Side-chain changes in a nanobody against a DinB-like protein

The target is a bacterial DinB-like domain-containing protein.

Target sequence: MLEPAVVTPAGLTIARPEPGEYAPYYEGYISLITGCDILATLDGQRRQMMLLLSGRDESDGDIRYAPDKWSAKEVLGHVCDAERIFAYRALRISRGDRTPIEGFEQDDYVKNGPFARAPLAEIIEDYIAVRRATLTLLRNLDEEAWARRGVANKNEITVRALAYIIAGHELHHRRILEGKYFSRR

Starting nanobody, numbered sequentially along the chain: EVQLVESGGGLVQPGGSLTLSCAASGFTVSPYFMAWYRQAPGKKRELVAYISIYGWADYMDSVKGRFTISRDNAKNSVYLQMNSLRAEDTAVYYCAKLNVNYSKDSSDKRNYWGQGTLVTVSS

Co-folded model of the target and the binder:
Amino acid sequence: MLEPAVVTPAGLTIARPEPGEYAPYYEGYISLITGCDILATLDGQRRQMMLLLSGRDESDGDIRYAPDKWSAKEVLGHVCDAERIFAYRALRISRGDRTPIEGFEQDDYVKNGPFARAPLAEIIEDYIAVRRATLTLLRNLDEEAWARRGVANKNEITVRALAYIIAGHELHHRRILEGKYFSRR
Amino acid sequence: EVQLVESGGGLVQPGGSLTLSCAASGFTVSPYFMAWYRQAPGKKRELVAYISIYGWADYMDSVKGRFTISRDNAKNSVYLQMNSLRAEDTAVYYCAKLNVNYSKDSSDKRNYWGQGTLVTVSS
């Protein structure tokens, strides 16, 4: 484990979410994140994603590794949509809003989204913008806000669990992009 | 026809500053992500900084706070301001056009690299 590289502007170290702070199916994403500083992890993921995507052209964005799978552009677009949804949940819950938040149908979002027709560069611009907004939302939260609990998609979840889910969900998809879409060299 | 020409390298003492310039010809930089890479002797070429079409920049951790990438689309140029230089910054620096672009009517879909400019940080 690297030494902590970044402390929040508020001087907090953000603890990992415990079981019970998220629905069990998120364990597959959260467990991928092994670092000790979630904000530094989220910030560093922009560079890791750009390293993967540098050297990819528009035709690479159209790759599907099987006929029934999303294109690489659709995968990246889904990562952006999911982050917006998770960050929206984090926003509301961090403000003490206890109103239950609905889930979403990711296949419908991809189907009805612009990802297949948008230039790859525009989807990458969206990814950059979304992550920057997530970071500014989260970096100034105090300890109480990070620990706040709410209800999303019929399950209890904390703000810090949502931050870990954002990071793990991207890492999951980035590994798929690297291993199944761009594996030729 | 497509060229990226880096300039501004040289010998500088630790703690010093340099500004690298990259002049592009044969294409317009505005619809492309642009980047600086560097290659130290015996090491692989590594991404130092990139700048998006809309001007968002990001940096490798070791140069954050010391280096600033910028673009001037009107001059068809990209810059790297390097401050607080260290011995480990010694490398050949390359300007790169990344084939991630906004415009579909570009005739050139390959990444391109300049020939590089040497930066030596030594007392």

All structures and binding outcomes here are computed rather than measured, and may be mistaken.

Round 1. The changes are D58S and N111D. Binder D58, in CDR2, forms salt bridges with target R46 and R47, while N111, in CDR3, grazes target S54 and G55. Given these changes, the nanobody is predicted to bind worse, so the start remains the working design. The variant cannot be placed reliably on the target. Losing the charge that pairs with the arginines is a plausible cause, though N111D may contribute.

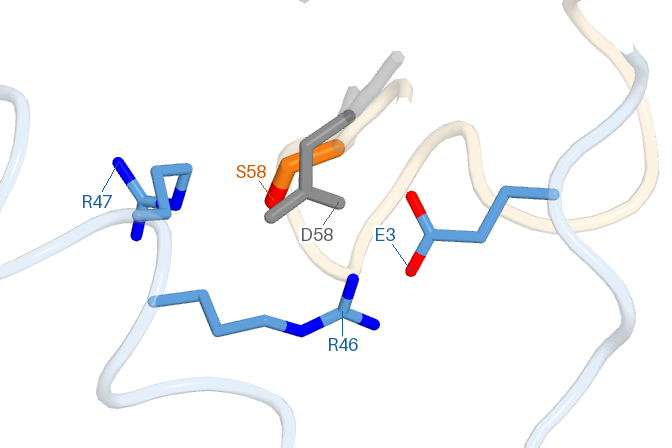
D58S near target E3, R46 and R47, with the old side chain gray, the new one orange and the target's residues blue. Throughout, dashed lines are the polar contacts of just the one model drawn; only those that persist from model to model count as bonds in the text.

Round 2. W56L alters a CDR2 residue lying against target I128 and R132, and L98W a CDR3 residue resting on target S54. After both changes the binder shows a predicted gain in affinity and becomes the working design. L56 keeps only target I128, while W98 touches target M50 as well as S54. The broad ring may add enough nonpolar contact to outweigh the loss at 56.

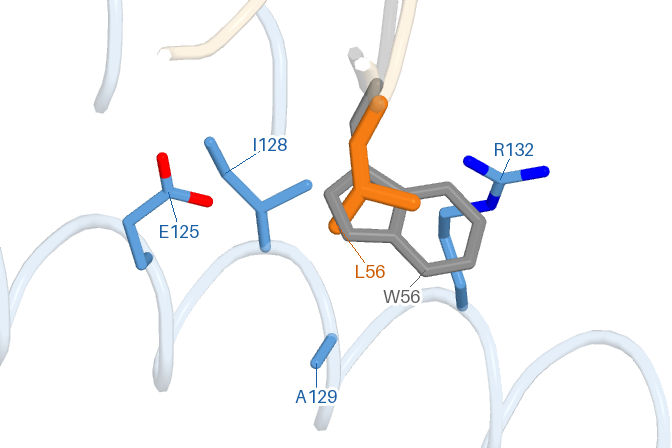
W56L beside target E125, I128, A129 and R132.

Round 3. W98S replaces that ring over target M50 and S54, and K109H a CDR3 lysine that brushes target D57. We expect binding to be far weaker than the working design's, and neither change is kept. No dependable pose emerges. Serine is probably too small and polar to cover the same surface, although its effect is not isolated.

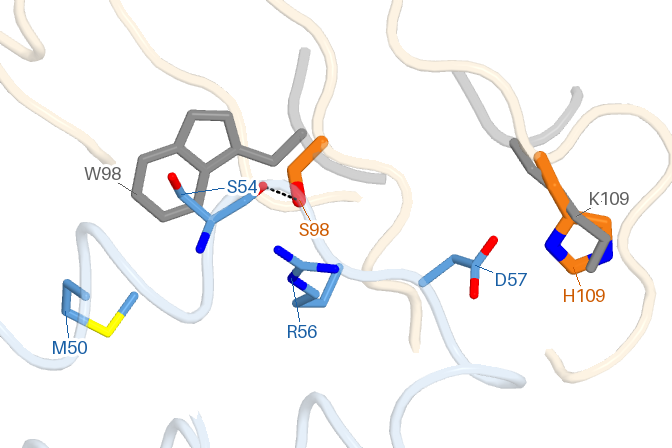
W98S and K109H with target M50, S54, R56 and D57.

Round 4. A57Q, in CDR2, is paired with N111S. The old residues only skim the target, A57 at R132 and N111 at S54 and G55. Think of the pair as a large downgrade to predicted binding, which leaves the working design unchanged. The variant's placement is uncertain, and such light contacts do not explain so large a loss.

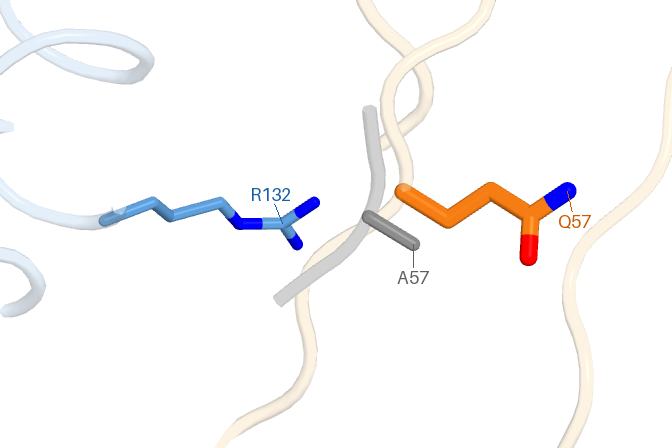
A57Q next to target R132.

Round 5. N101M and K109R alter CDR3 residues that just reach target A121 and D57, respectively. Compared with the working design, the variant's computed binding is worse, and it is set aside. Both new side chains touch as faintly as the old. Elsewhere, the backbone of binder Y59 loses its hydrogen bond to target R47, which suggests an indirect effect.

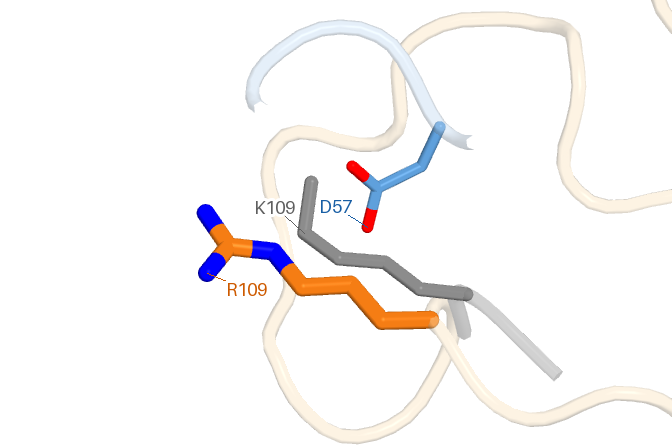
K109R next to target D57.

Round 6. F33S replaces a CDR1 ring nestled among target M50, I124, E125 and I128, and K109R again alters the lysine near target D57. Modelled binding trails far behind that of the working design, which stands. There is no trustworthy pose to inspect, but serine would likely leave a gap over this largely hydrophobic patch.

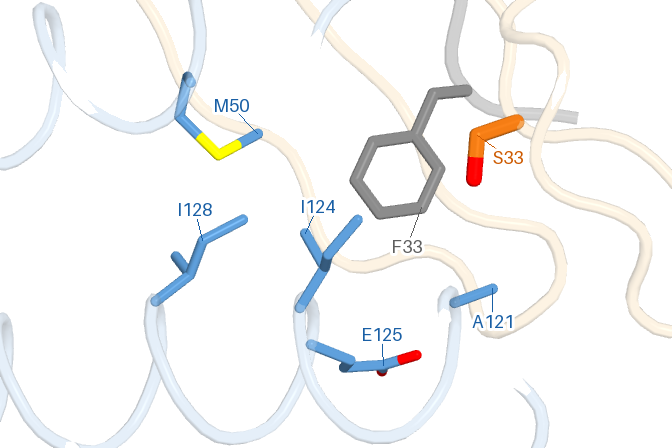
F33S among target M50, A121, I124, E125 and I128.

Round 7. Y54F comes with N111H. Binder Y54, in CDR2, lies against target E122 and E125, hydrogen bonding to the first and, through its backbone, to the second; N111 grazes target S54 and G55. With these changes the binder is expected to bind worse, so both are dropped. F54 retains only packing against target E125, and H111 skims target S54. Binder F33 also loses contact with target E125, and binder Y59 its bond to target R47. The cost may reflect this wider loosening more than the missing hydroxyl.

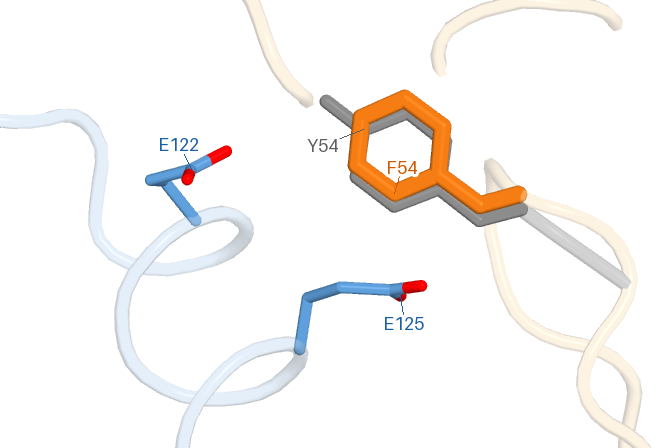
Y54F with target E122 and E125.

Round 8. L56W returns tryptophan to a position touching target I128, and V100F enlarges a CDR3 residue lying on target A121 and I124. After these changes, predicted affinity rises above the working design's, and both are carried forward. W56 regains target R132, F100 adds target L120, and binder K104 now meets target P119. Either ring, or both, may help by covering more helical surface.

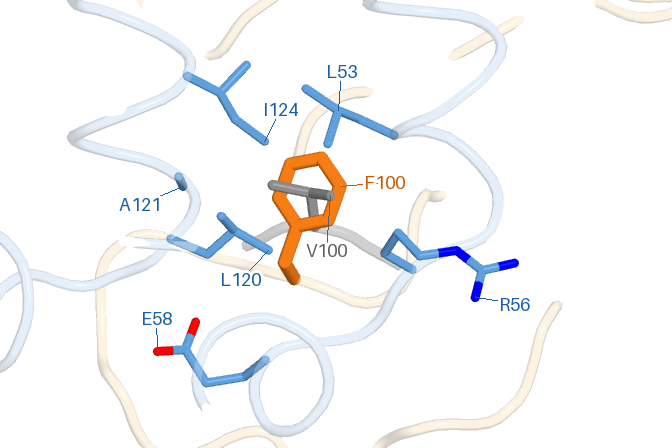
V100F among target L53, R56, E58, L120, A121 and I124.

Round 9. G55V and W56D alter neighbors in CDR2. G55 has no lasting target contact, while W56 leans on target I128 and R132. For this variant we expect weaker binding, and the working design stays. V55 finds no steady partner. D56 still touches target I128 and forms a salt bridge with R132, but sits near the target's acidic E125. Repulsion and the lost ring may outweigh the bridge, and valine may also strain the loop.

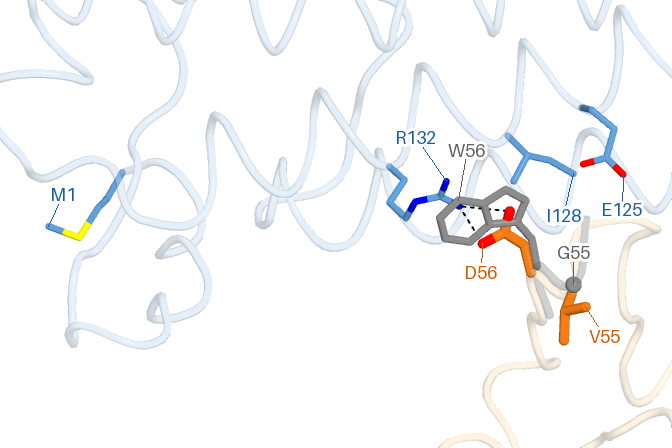
W56D and G55V with target M1, E125, I128 and R132.

Round 10. Y50V and W98H shrink two aromatic residues. In the working design, binder Y50, in CDR2, rests on target M50, and W98 on target S54. The pair amounts to a steep downgrade in predicted binding and is discarded. No reliable complex is obtained; the smaller side chains presumably cover this target helix poorly.

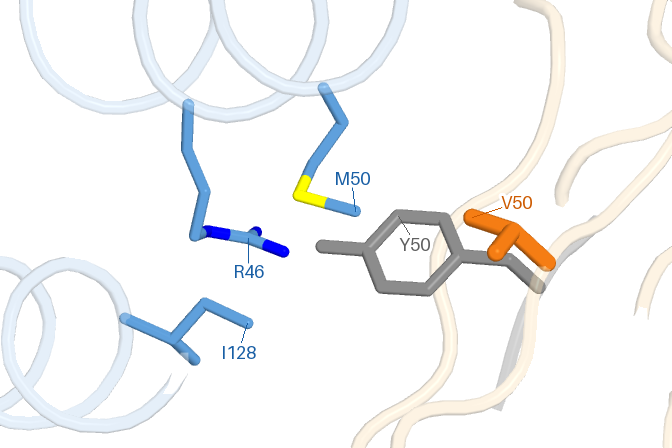
Y50V beside target R46, M50 and I128.

Round 11. Y50L replaces the same ring on target M50, and S52H a CDR2 serine that hydrogen bonds to target E125. Set against the working design, computed binding is far worse, so neither change is retained. The pose is again unresolved. Leucine may be a poor substitute for a flat ring, or histidine may be too bulky for the serine's place.

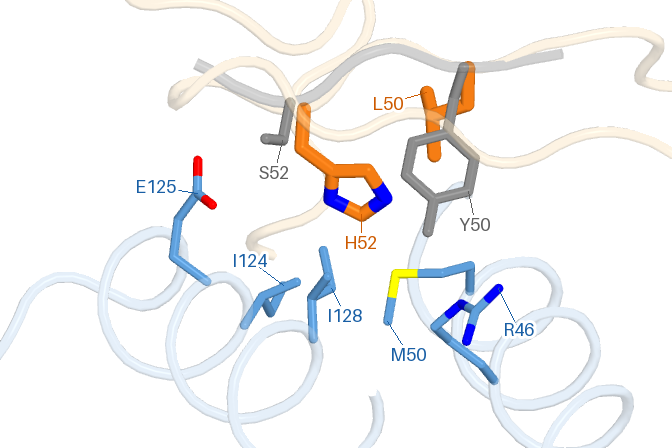
Y50L and S52H, laid onto the earlier design's pose, with target R46, M50, I124, E125 and I128.

Round 12. S52M replaces the serine bonded to target E125, and K104L a CDR3 lysine lying against target R117 and P119, near the like charge of target K73. Predicted binding falls far short of that of the working design, which is kept. M52 touches target E125 and I128 without the hydrogen bond, and L104 makes no steady contact. Binder F33 trades target I128 for A121, and binder D58 loses its salt bridge to target R47. New contacts from binder M60 to target R47 and binder F100 to target R56 apparently cannot compensate.

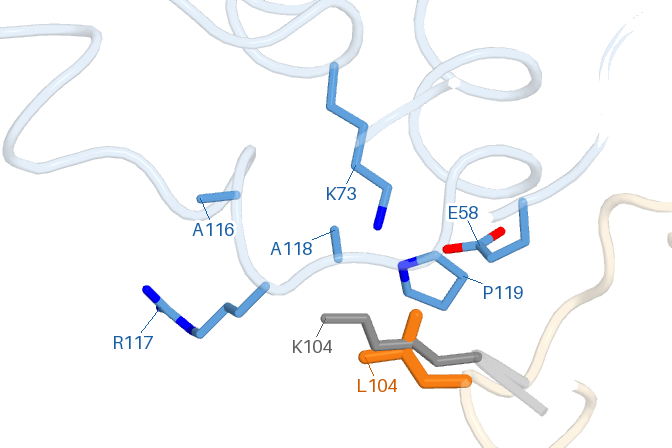
K104L among target E58, K73, A116, R117, A118 and P119.

Round 13. Y54G removes the side chain that bonds to target E122 and lies on E125, while W56Y alters the ring on target I128 and R132. Given both, the binder is predicted to bind worse, and the working design stands. G54 keeps only the backbone bond to target E125. Y56 preserves the packing and adds a hydrogen bond to target R46, but binder D58 loses its bridge to target R47. Lost packing at 54 and a more flexible loop are plausible causes.

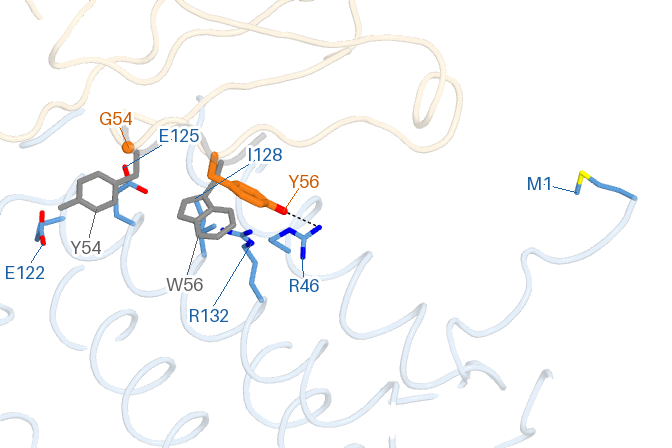
W56Y and Y54G with target M1, R46, E122, E125, I128 and R132.

Round 14. Y54L now accompanies W56Y, replacing the same rings on target E122 and E125 and on target I128 and R132. After these changes, predicted affinity is about level with that of the working design, which is retained. L54 keeps the backbone bond and packing at target E125, without the bond to E122, and Y56 keeps both of tryptophan's contacts. Only position 54 differs from round 13, suggesting that side-chain bulk matters there and the hydroxyl may be dispensable.

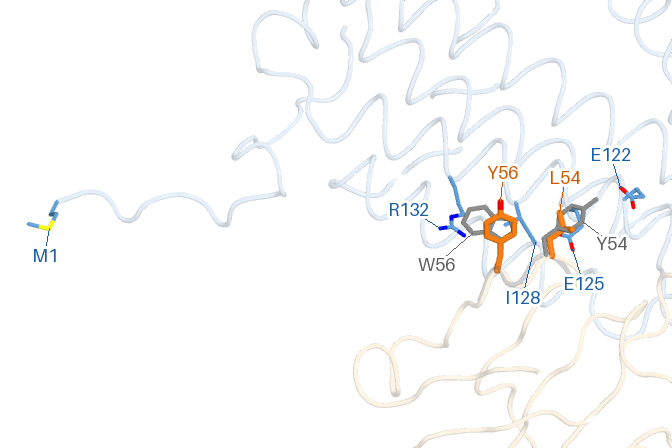
W56Y and Y54L with target M1, E122, E125, I128 and R132.

Round 15. A57T alters a residue whose backbone now hydrogen bonds to target R132, and Y102F a CDR3 ring resting on target E122. We expect this variant to bind more strongly than the working design, and both changes are adopted. T57 loses the bond and only brushes target E3 and R132, while F102 spreads over target A121, E122 and E125. Without its hydroxyl the ring may settle closer to the helix, though the two changes are not tested apart.

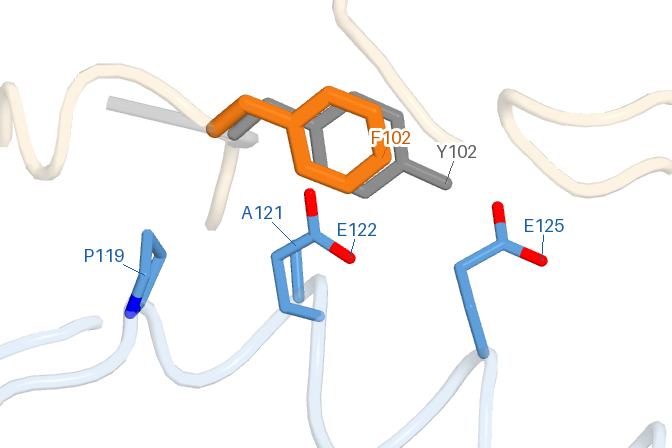
Y102F beside target P119, A121, E122 and E125.

The best design of the series differs from the start by A57T, L98W, V100F and Y102F. Its interface is modelled with confidence, and its predicted binding is far better than the start's.

Final sequence: EVQLVESGGGLVQPGGSLTLSCAASGFTVSPYFMAWYRQAPGKKRELVAYISIYGWTDYMDSVKGRFTISRDNAKNSVYLQMNSLRAEDTAVYYCAKWNFNFSKDSSDKRNYWGQGTLVTVSS

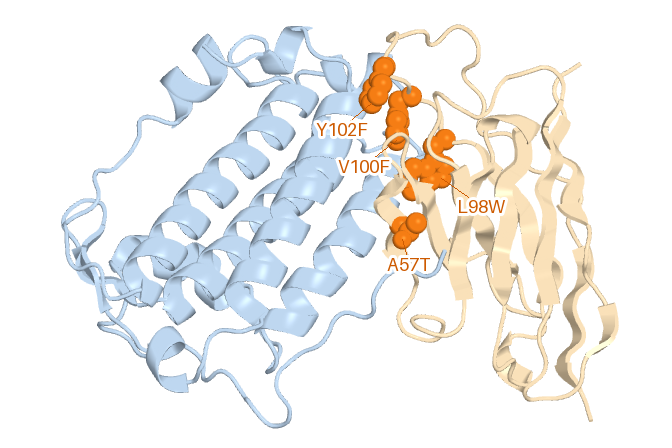
The whole final complex, with the target pale blue, the binder pale orange and the side chains that differ from the start as orange spheres.

The predictions favor a binder that lays aromatic side chains across the target's helices. Binder F33, Y50 and W56 cover the patch around target M50, I124 and I128, and binder W98 covers target M50 and S54. Binder F100 and F102 lie along the target stretch from L120 to E125. Because the changes come in pairs, the share of each ring is an inference.

Among polar contacts, the predictions favor a small hydrogen-bonding serine at binder position 52, which joins the backbones of I53 and Y54 in holding target E125. Binder D58 pairs with target R46 and R47, supported by framework salt bridges from D61 to target R47 and from K64 to target D43. Binder K104 reaches the target loop at R117 and P119. Leucine at 54 and tyrosine at 56 are tolerated together.

The variants predicted to bind worse suggest what to avoid in the binder: smaller side chains at 33, 50 or 98, bulk at 52, glycine at 54, an acid at 56, and loss of the acid at 58. Even lightly touching positions call for care, since every variant altered at 109 or 111 ranks lower.